# A minibinder against a bacterial VapC family toxin

## The starting design

The starting design is a helical minibinder of 66 residues, modelled against a VapC family toxin from a bacterial type II toxin-antitoxin system.

Target sequence: MIVYLDNSALNRPFDDQKQARIWLETLALSVILQLIETGAVEAVRSPAQDLENSENPFALRQQWVDKCLRLARRAVALDATVKTRALDCERQGLKPLDALHVASAERAGVTHFLTCDDRLQRRYSGTMIVLNPVDFVLLWSEENP

Starting binder sequence: MKDISKKDKKKLKKLIKLLKEFVKANGDEADLKTLESAEKLIDDGDNSELEKALYKIVKYRFELIQ

Here is the predicted structure of the unmutated complex.
Amino acid sequence: MIVYLDNSALNRPFDDQKQARIWLETLALSVILQLIETGAVEAVRSPAQDLENSENPFALRQQWVDKCLRLARRAVALDATVKTRALDCERQGLKPLDALHVASAERAGVTHFLTCDDRLQRRYSGTMIVLNPVDFVLLWSEENP
Amino acid sequence: MKDISKKDKKKLKKLIKLLKEFVKANGDEADLKTLESAEKLIDDGDNSELEKALYKIVKYRFELIQ
């Protein structure tokens, strides 16, 4: 399994933990980061995550995302193929940054795109399985008893 | 947290079980006890006590980032 965590997933610890969904997603992120760190799951990063993170006004949140991204052992470049695919994704209804995320992840051969954004999950059409971090952990646990 | 659905309780049990496996590997007994307490509260405790236990688990894991 090759995974890509978008910034909606990476920032979950800073969201309102009194909501059951947010709480579950935050715990799932903790599990996923440990799976990446141990090498059980391969993570990929891209400039799209850095671009979105640079827009975050909270320095501690930026530092957290940077730390998470350092666990990724492979990075994809923002080449012409990625840019062309991102424009196509944007035309299909994805937000510009979401389009860069999915196009970059596809280029890197990501199998599972992990996001907390239901709108992205509904609108994406392509080669990857797009799912919530909670559902990814449950899937992984069923395949790795 | 208000009422936690039966479906969310199932997900929570699986997540806590995985977290316990990681904590056992590093030997943090206080964290393991907190996880075990939350696990019991899923079935038998009131939602207020479960909510308090879950909040502590989350805060512990992400306060260490600082």

Binder helix 1 lies along a largely hydrophobic face of the target. Its D8, L12, L15, L19 and F22 follow the target helix running from W23 to L35, while its K11, K14 and L15 reach target V134, V137 and L138. From binder helix 3, L54 rests on target W23 and V58 on target Q17 and L27. In the binder's C-terminal loop, F62 and I65 meet target W64.

All structures here are computed, and every statement about binding comes from a prediction for the interface, not from a measurement. Each variant is built on the running best and compared with it, beginning with the starting design. Mutations always refer to the binder.

## Helix 1 and the interface edges

The first variant combines M1S, K11I, L18P and I65L. Beforehand, M1 touches target A20, K11 lies on target V134 and L138, L18 skims target V31 and its surroundings, and I65 rests on target W64. Predicted binding is reduced, and the variant is dropped. S1 has no stable contact and I11 only brushes the target, though P18 sits on target V31 and L65 keeps target W64. Binder L15 and F22 also lose target L24 and L35, respectively. Proline is a plausible cause, since it interrupts a helix's backbone hydrogen bonds.

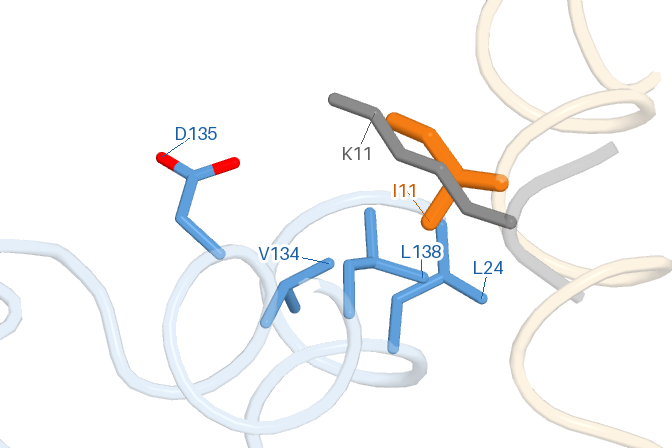
K11I beside target L24, V134, D135 and L138, with the old side chain gray, the new one orange and target residues blue. Each close-up shows one of several predicted models, with close polar atoms joined by dashes; only those that persist from model to model count as bonds in the text.

K11R and E51D both conserve charge, one at the lysine on target V134 and L138 and the other at a glutamate that grazes target K18. Predicted binding is essentially unchanged, so the starting design stays. R11 lies against target L24 and L138 and forms a salt bridge with target D135, while D51 has no lasting contact. The salt bridge brings no evident gain, perhaps because water competes for it.

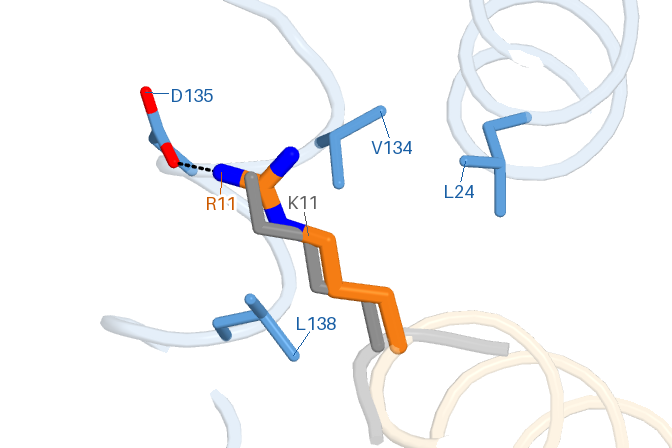
K11R with target L24, V134, D135 and L138.

In helix 3, E51Y replaces the glutamate near target K18, and V58A trims the valine on target Q17 and L27. The pair is expected to hurt and is not kept. Y51 reaches target Q17 and binder K11 pairs with target D135, but A58 makes only faint contact with target T26 and L27. Alanine may leave the site underfilled, and losing the acid near a target lysine may also matter.

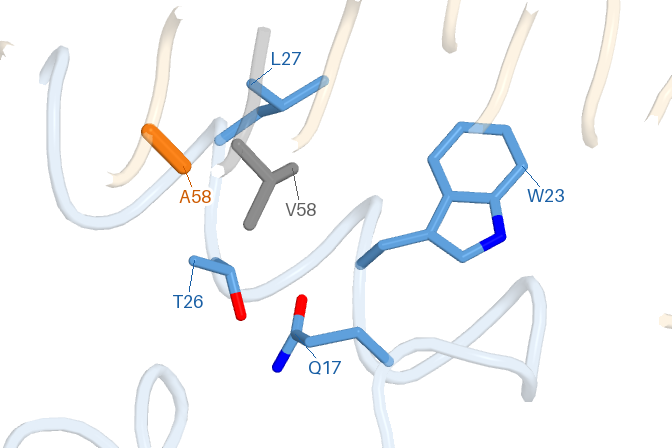
V58A with target Q17, W23, T26 and L27.

## The central face and the C-terminal loop

The next variant carries M1L, L19G, F22L and L54I. The original residues touch, in that order, target A20, target V31, the target's V31, Q34 and L35, and target W23. It is a much poorer predicted binder, with no reliable placement on the target. L19G is a reasonable suspect, because glycine removes a hydrophobic side chain and loosens a helix, but it is not tested alone.

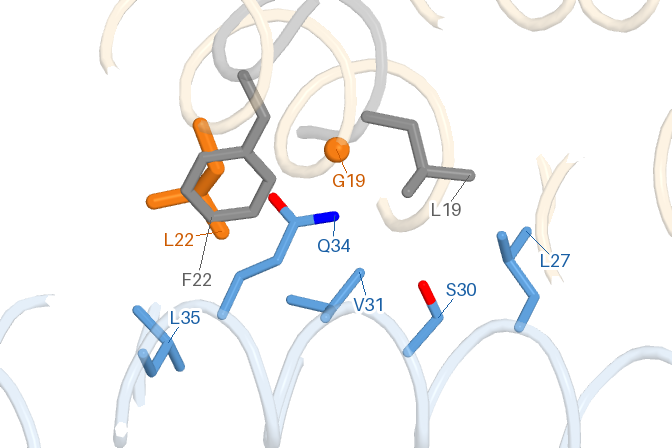
F22L and L19G with target L27, S30, V31, Q34 and L35.

K11F and I65W put aromatic rings in place of the lysine on target V134 and L138 and the isoleucine on target W64. Predicted binding is sharply reduced. The complex is too uncertain for contacts to be read, though either ring may be too bulky for its site.

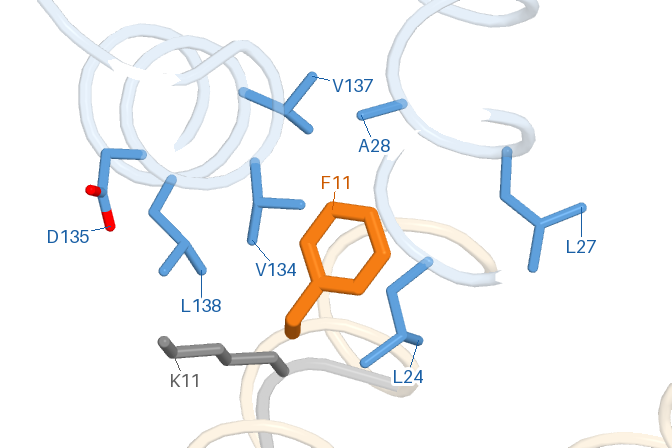
K11F with target L24, L27, A28, V134, D135, V137 and L138.

D8Y changes an aspartate lying on target L24, and L15H changes the leucine set among target L24, A28 and V137. Together they are expected to hurt considerably, and the binder has no dependable pose. Position 15 faces nonpolar side chains, so a polar histidine probably fits badly, although the tyrosine may contribute.

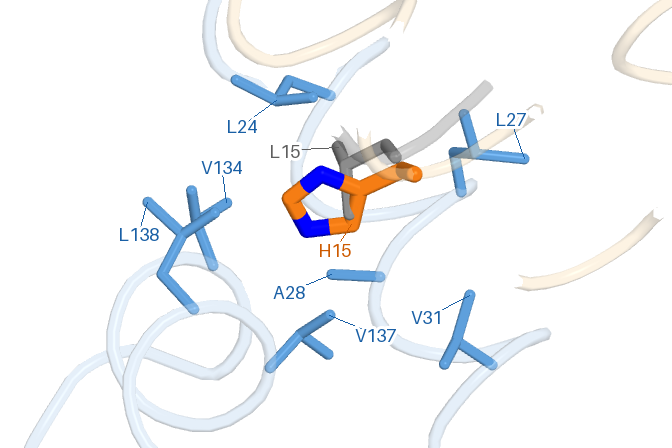
L15H with target L24, L27, A28, V31, V134, V137 and L138.

The same leucine changes in L15D, alongside K11T at the contact with target V134 and L138. The result is a far poorer predicted binder that cannot be positioned with confidence. Burying a carboxylate among the target's leucine, alanine and valine would be costly, a reading consistent with the histidine variant.

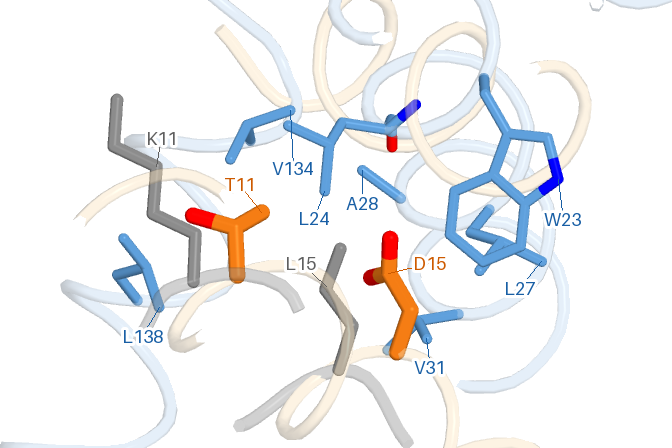
L15D and K11T, with the variant laid onto the earlier design's pose, near target W23, L24, L27, A28, V31, V134 and L138.

Another variant joins M1L, D8Q, F22L and I65P. The old residues contact target A20, target L24, the target's V31, Q34 and L35, and target W64, respectively. Predicted binding stays about level, and the starting design remains the running best. L1 moves to target K18 and W23, and Q8 stays on target L24. L22 keeps target Q34 and L35 and gains a backbone hydrogen bond with Q34, while P65 meets target F14, L60 and W64. These positions appear tolerant. Since M1L and F22L are accepted here, their earlier variant more likely suffers from L19G or L54I.

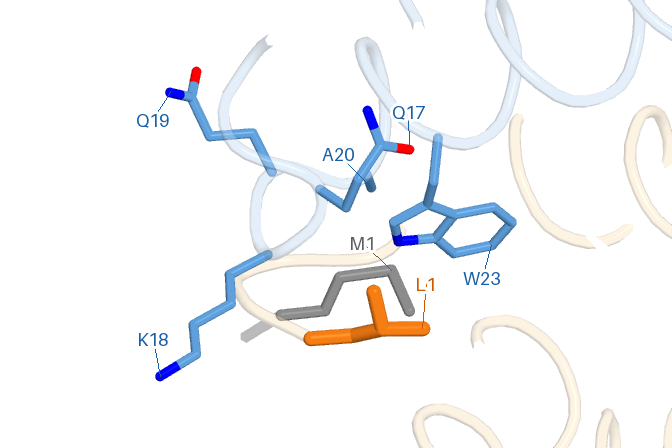
M1L with target Q17, K18, Q19, A20 and W23.

L18D puts a charge where leucine lightly touches target V31, V137, W140 and S141. With it, F62L removes the ring nestled among target P13, T26, S30 and W64. Predicted binding falls steeply, and no trustworthy pose emerges. Aspartate probably suits its mostly hydrophobic surroundings poorly, and leucine may not fill the space of the ring.

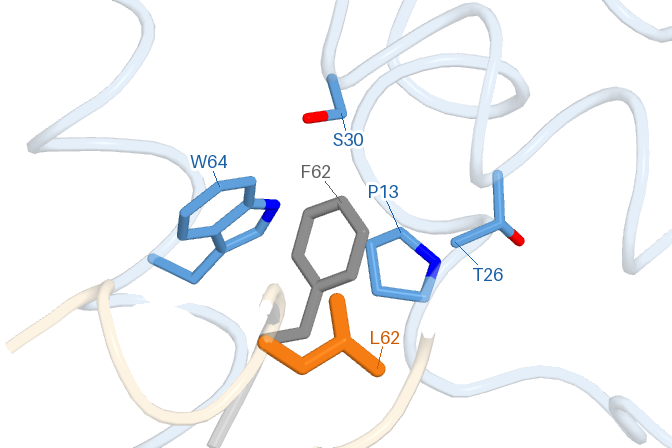
F62L, with the variant laid onto the earlier design's pose, near target P13, T26, S30 and W64.

L12W enlarges the leucine on target W23 and L24, while F62Y adds a hydroxyl to the ring among target P13, T26, S30 and W64. This pair is expected to hurt badly and leaves the binder's placement uncertain. Either site may be too snug for additional atoms.

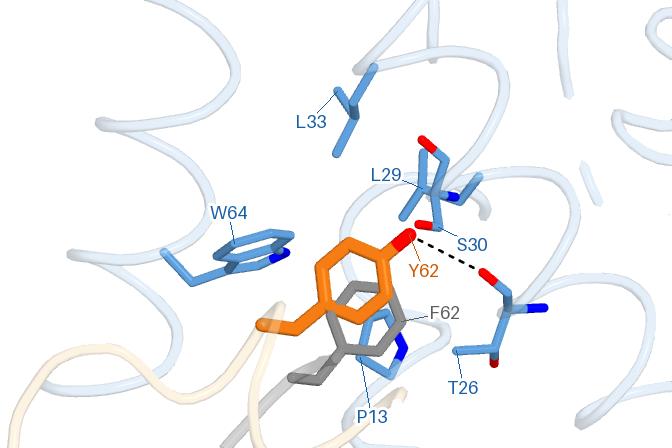
F62Y with target P13, T26, L29, S30, L33 and W64.

K11I and I65L now appear on their own, replacing the lysine on target V134 and L138 and the isoleucine on target W64. Predicted binding is improved, and this variant becomes the running best. I11 lies against target L24 and V134. L65 retains target W64 and adds a backbone hydrogen bond with target K67, although binder V58 loses target L27. A compact hydrophobic residue plausibly suits the patch at position 11, but either mutation could supply the gain. The first variant also has both, which points to M1S, L18P or the two together as its problem.

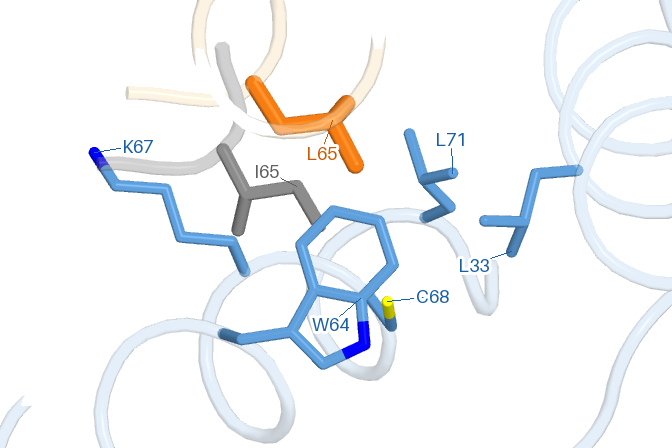
I65L, with the old binder laid onto the new pose, near target L33, W64, K67, C68 and L71.

## Helix 3 and its neighbors

D3H and E51H introduce histidines at a loop position with no stable target contact and at the glutamate grazing target K18. Predicted binding is greatly reduced. H3 remains free, while H51 lies on target Q17 and W23 and hydrogen bonds to the Q17 backbone. These added contacts do not explain the loss. Removing two negative charges, one near target K18, might.

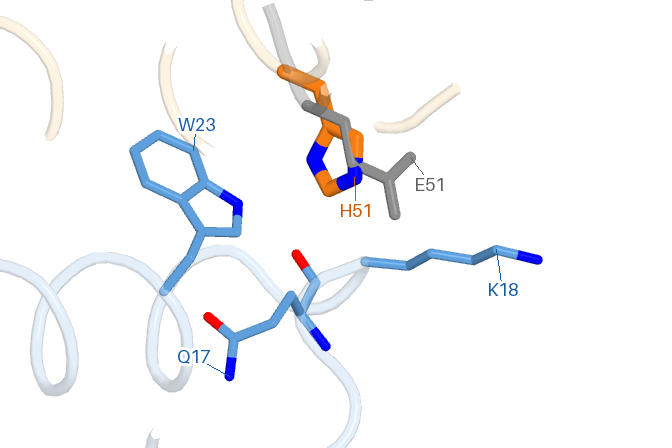
E51H with target Q17, K18 and W23.

I11M swaps the isoleucine on target L24 and V134 for a longer, more flexible chain, and E51V again replaces the acid near target K18. The variant is a far poorer predicted binder and has no well-defined pose. Methionine may fit less snugly. However, all the variants lacking an acid at position 51 fare worse, whereas the one with aspartate holds level, which suggests a role for that charge.

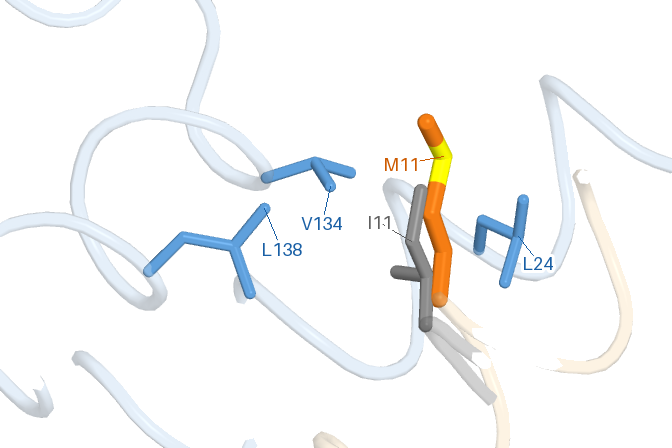
I11M, with the variant laid onto the earlier design's pose, near target L24, V134 and L138.

In the running best, L18 rests on target V31 and V58 on target T26, and the next variant changes them through L18T and V58L. It is expected to hurt substantially. T18 shifts to target W140, L58 spreads over target W23, T26 and L27, and binder L19 loses target S30. The wider reach at position 58 does not compensate, perhaps because threonine covers the target's hydrophobic surface less well, or because leucine has an awkward shape for its site.

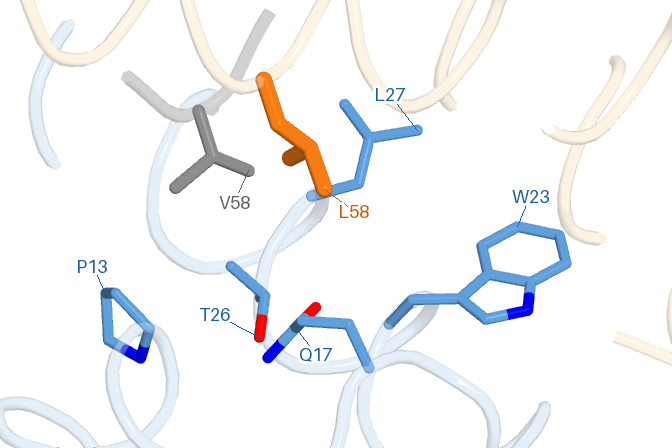
V58L with target P13, Q17, W23, T26 and L27.

I4V shortens a loop residue with no lasting target contact, and V58I extends the valine on target T26. The two are expected to help, and both are carried forward. V4 now meets target W23, as does I58, which also touches target Q17 and T26. Binder R61 gains a hydrogen bond to target S30, while L65 loses target W64 and K67. Isoleucine keeps valine's branch near the backbone and adds a carbon, which may fill the site better, though the two mutations share the credit.

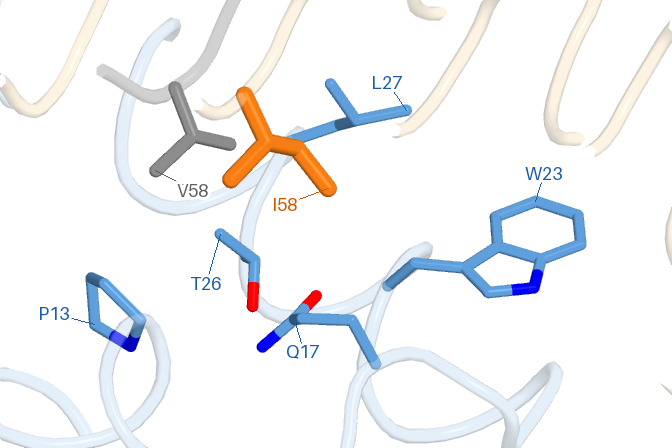
V58I with target P13, Q17, W23, T26 and L27.

## Along helix 1 and the N-terminus

L15I reshapes the leucine now contacting target L24, L27, A28 and V137, and L18N makes the residue on target V31 polar. Predicted binding drops markedly, with no credible arrangement of the complex. Asparagine would continue the pattern of losses whenever leucine 18 is replaced, but this variant alone cannot separate the two mutations.

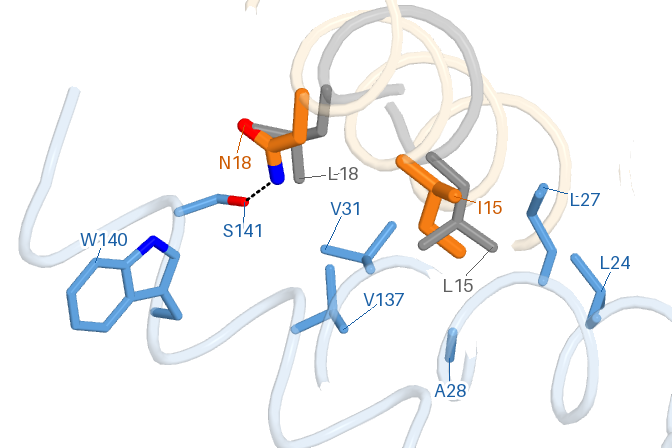
L15I and L18N with target L24, L27, A28, V31, V137, W140 and S141.

L15I recurs with E21K, F22Q and L64M. Beforehand, L15 has the same contacts, E21 has no stable partner, F22 lies on target V31, Q34 and L35, and L64 sits on target P13, F14 and W64. This is a better predicted binder and takes over as the running best. I15 touches target L27, K21 brushes target N144 and P145, and M64 keeps the leucine's partners. Q22 stays against target V31 and Q34 and hydrogen bonds to the V31 backbone, which may suit this partly polar edge. No mutation is isolated, but the acceptance of I15 makes L18N the likelier cause of the preceding loss.

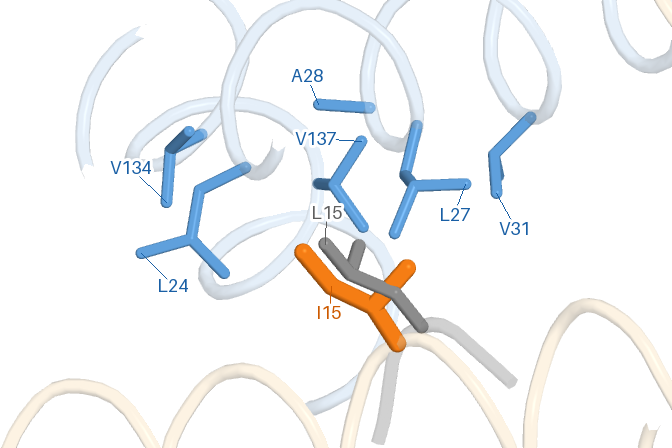
L15I with target L24, L27, A28, V31, V134 and V137.

M1T, I11F, N26D and Y55L come together next. M1 and N26 only graze target K18 and Q34, respectively, I11 lies on target L24 and L138, and Y55 has no steady partner. Predicted binding is strongly reduced. T1 makes no stable contact, yet F11 adds target V134, D26 hydrogen bonds to target Q34, and L55 reaches target Q17. The contacts leave the loss unexplained, although both variants with phenylalanine at position 11 do poorly, hinting at too much bulk.

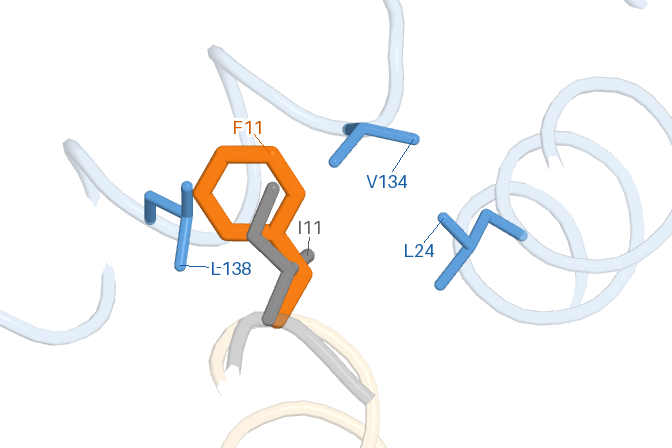
I11F with target L24, V134 and L138.

K2E and D3M alter two N-terminal residues, neither of which holds a target contact. Predicted binding is about the same, and neither is adopted. E2 touches target Q19 and hydrogen bonds to the backbone of target A20, while M3 remains free. This end of the chain may be too flexible for such contacts to add much.

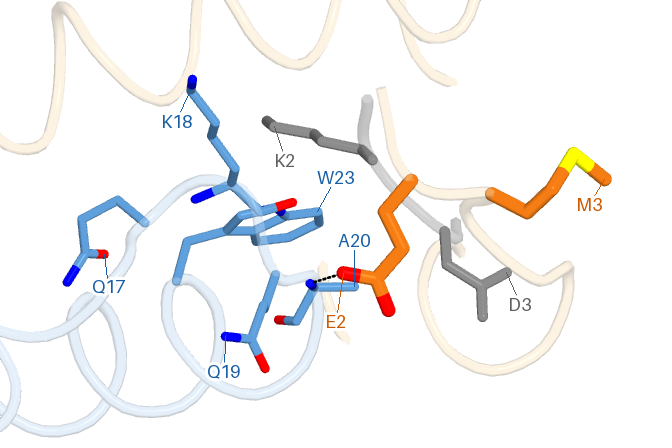
K2E and D3M with target Q17, K18, Q19, A20 and W23.

## The final design

The best design overall carries I4V, K11I, L15I, E21K, F22Q, V58I, L64M and I65L. It is a far better predicted binder than the starting design, and its interface is modelled with confidence.

Final binder sequence: MKDVSKKDKKILKKIIKLLKKQVKANGDEADLKTLESAEKLIDDGDNSELEKALYKIIKYRFEMLQ

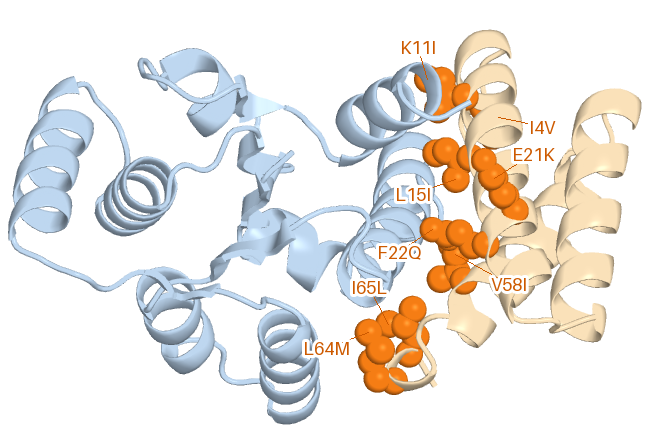
The whole final complex, with the target pale blue, the binder pale orange and side chains that differ from the start as orange spheres.

## What the target wants from a binder

The predictions favor a stripe of medium-sized aliphatic residues on binder helix 1. Isoleucine at 11, leucine at 12, leucine or isoleucine at 15, and leucines at 18 and 19 cover target W23, L24, L27, V31 and L138. Position 22 accepts phenylalanine, leucine or glutamine, the last offering a hydrogen bond to the target backbone.

On helix 3, the favored residues are leucine at 54 against target W23, isoleucine at 58 against target W23, T26 and L27, and an acid at 51 near target K18. In the C-terminal loop, the predictions favor phenylalanine at 62, with methionine at 64 and leucine at 65, covering the target's P13, F14 and W64 patch.

Because mutations come in groups, the cautions are inferences. The predictions disfavor polar or charged residues at 15 and 18, proline or glycine in the contact face of helix 1, large rings at 11, 12 and 65, and replacement of F62. They also give little reason to pursue extra contacts at the N-terminus or a salt bridge to target D135, both of which appear without a gain in predicted binding.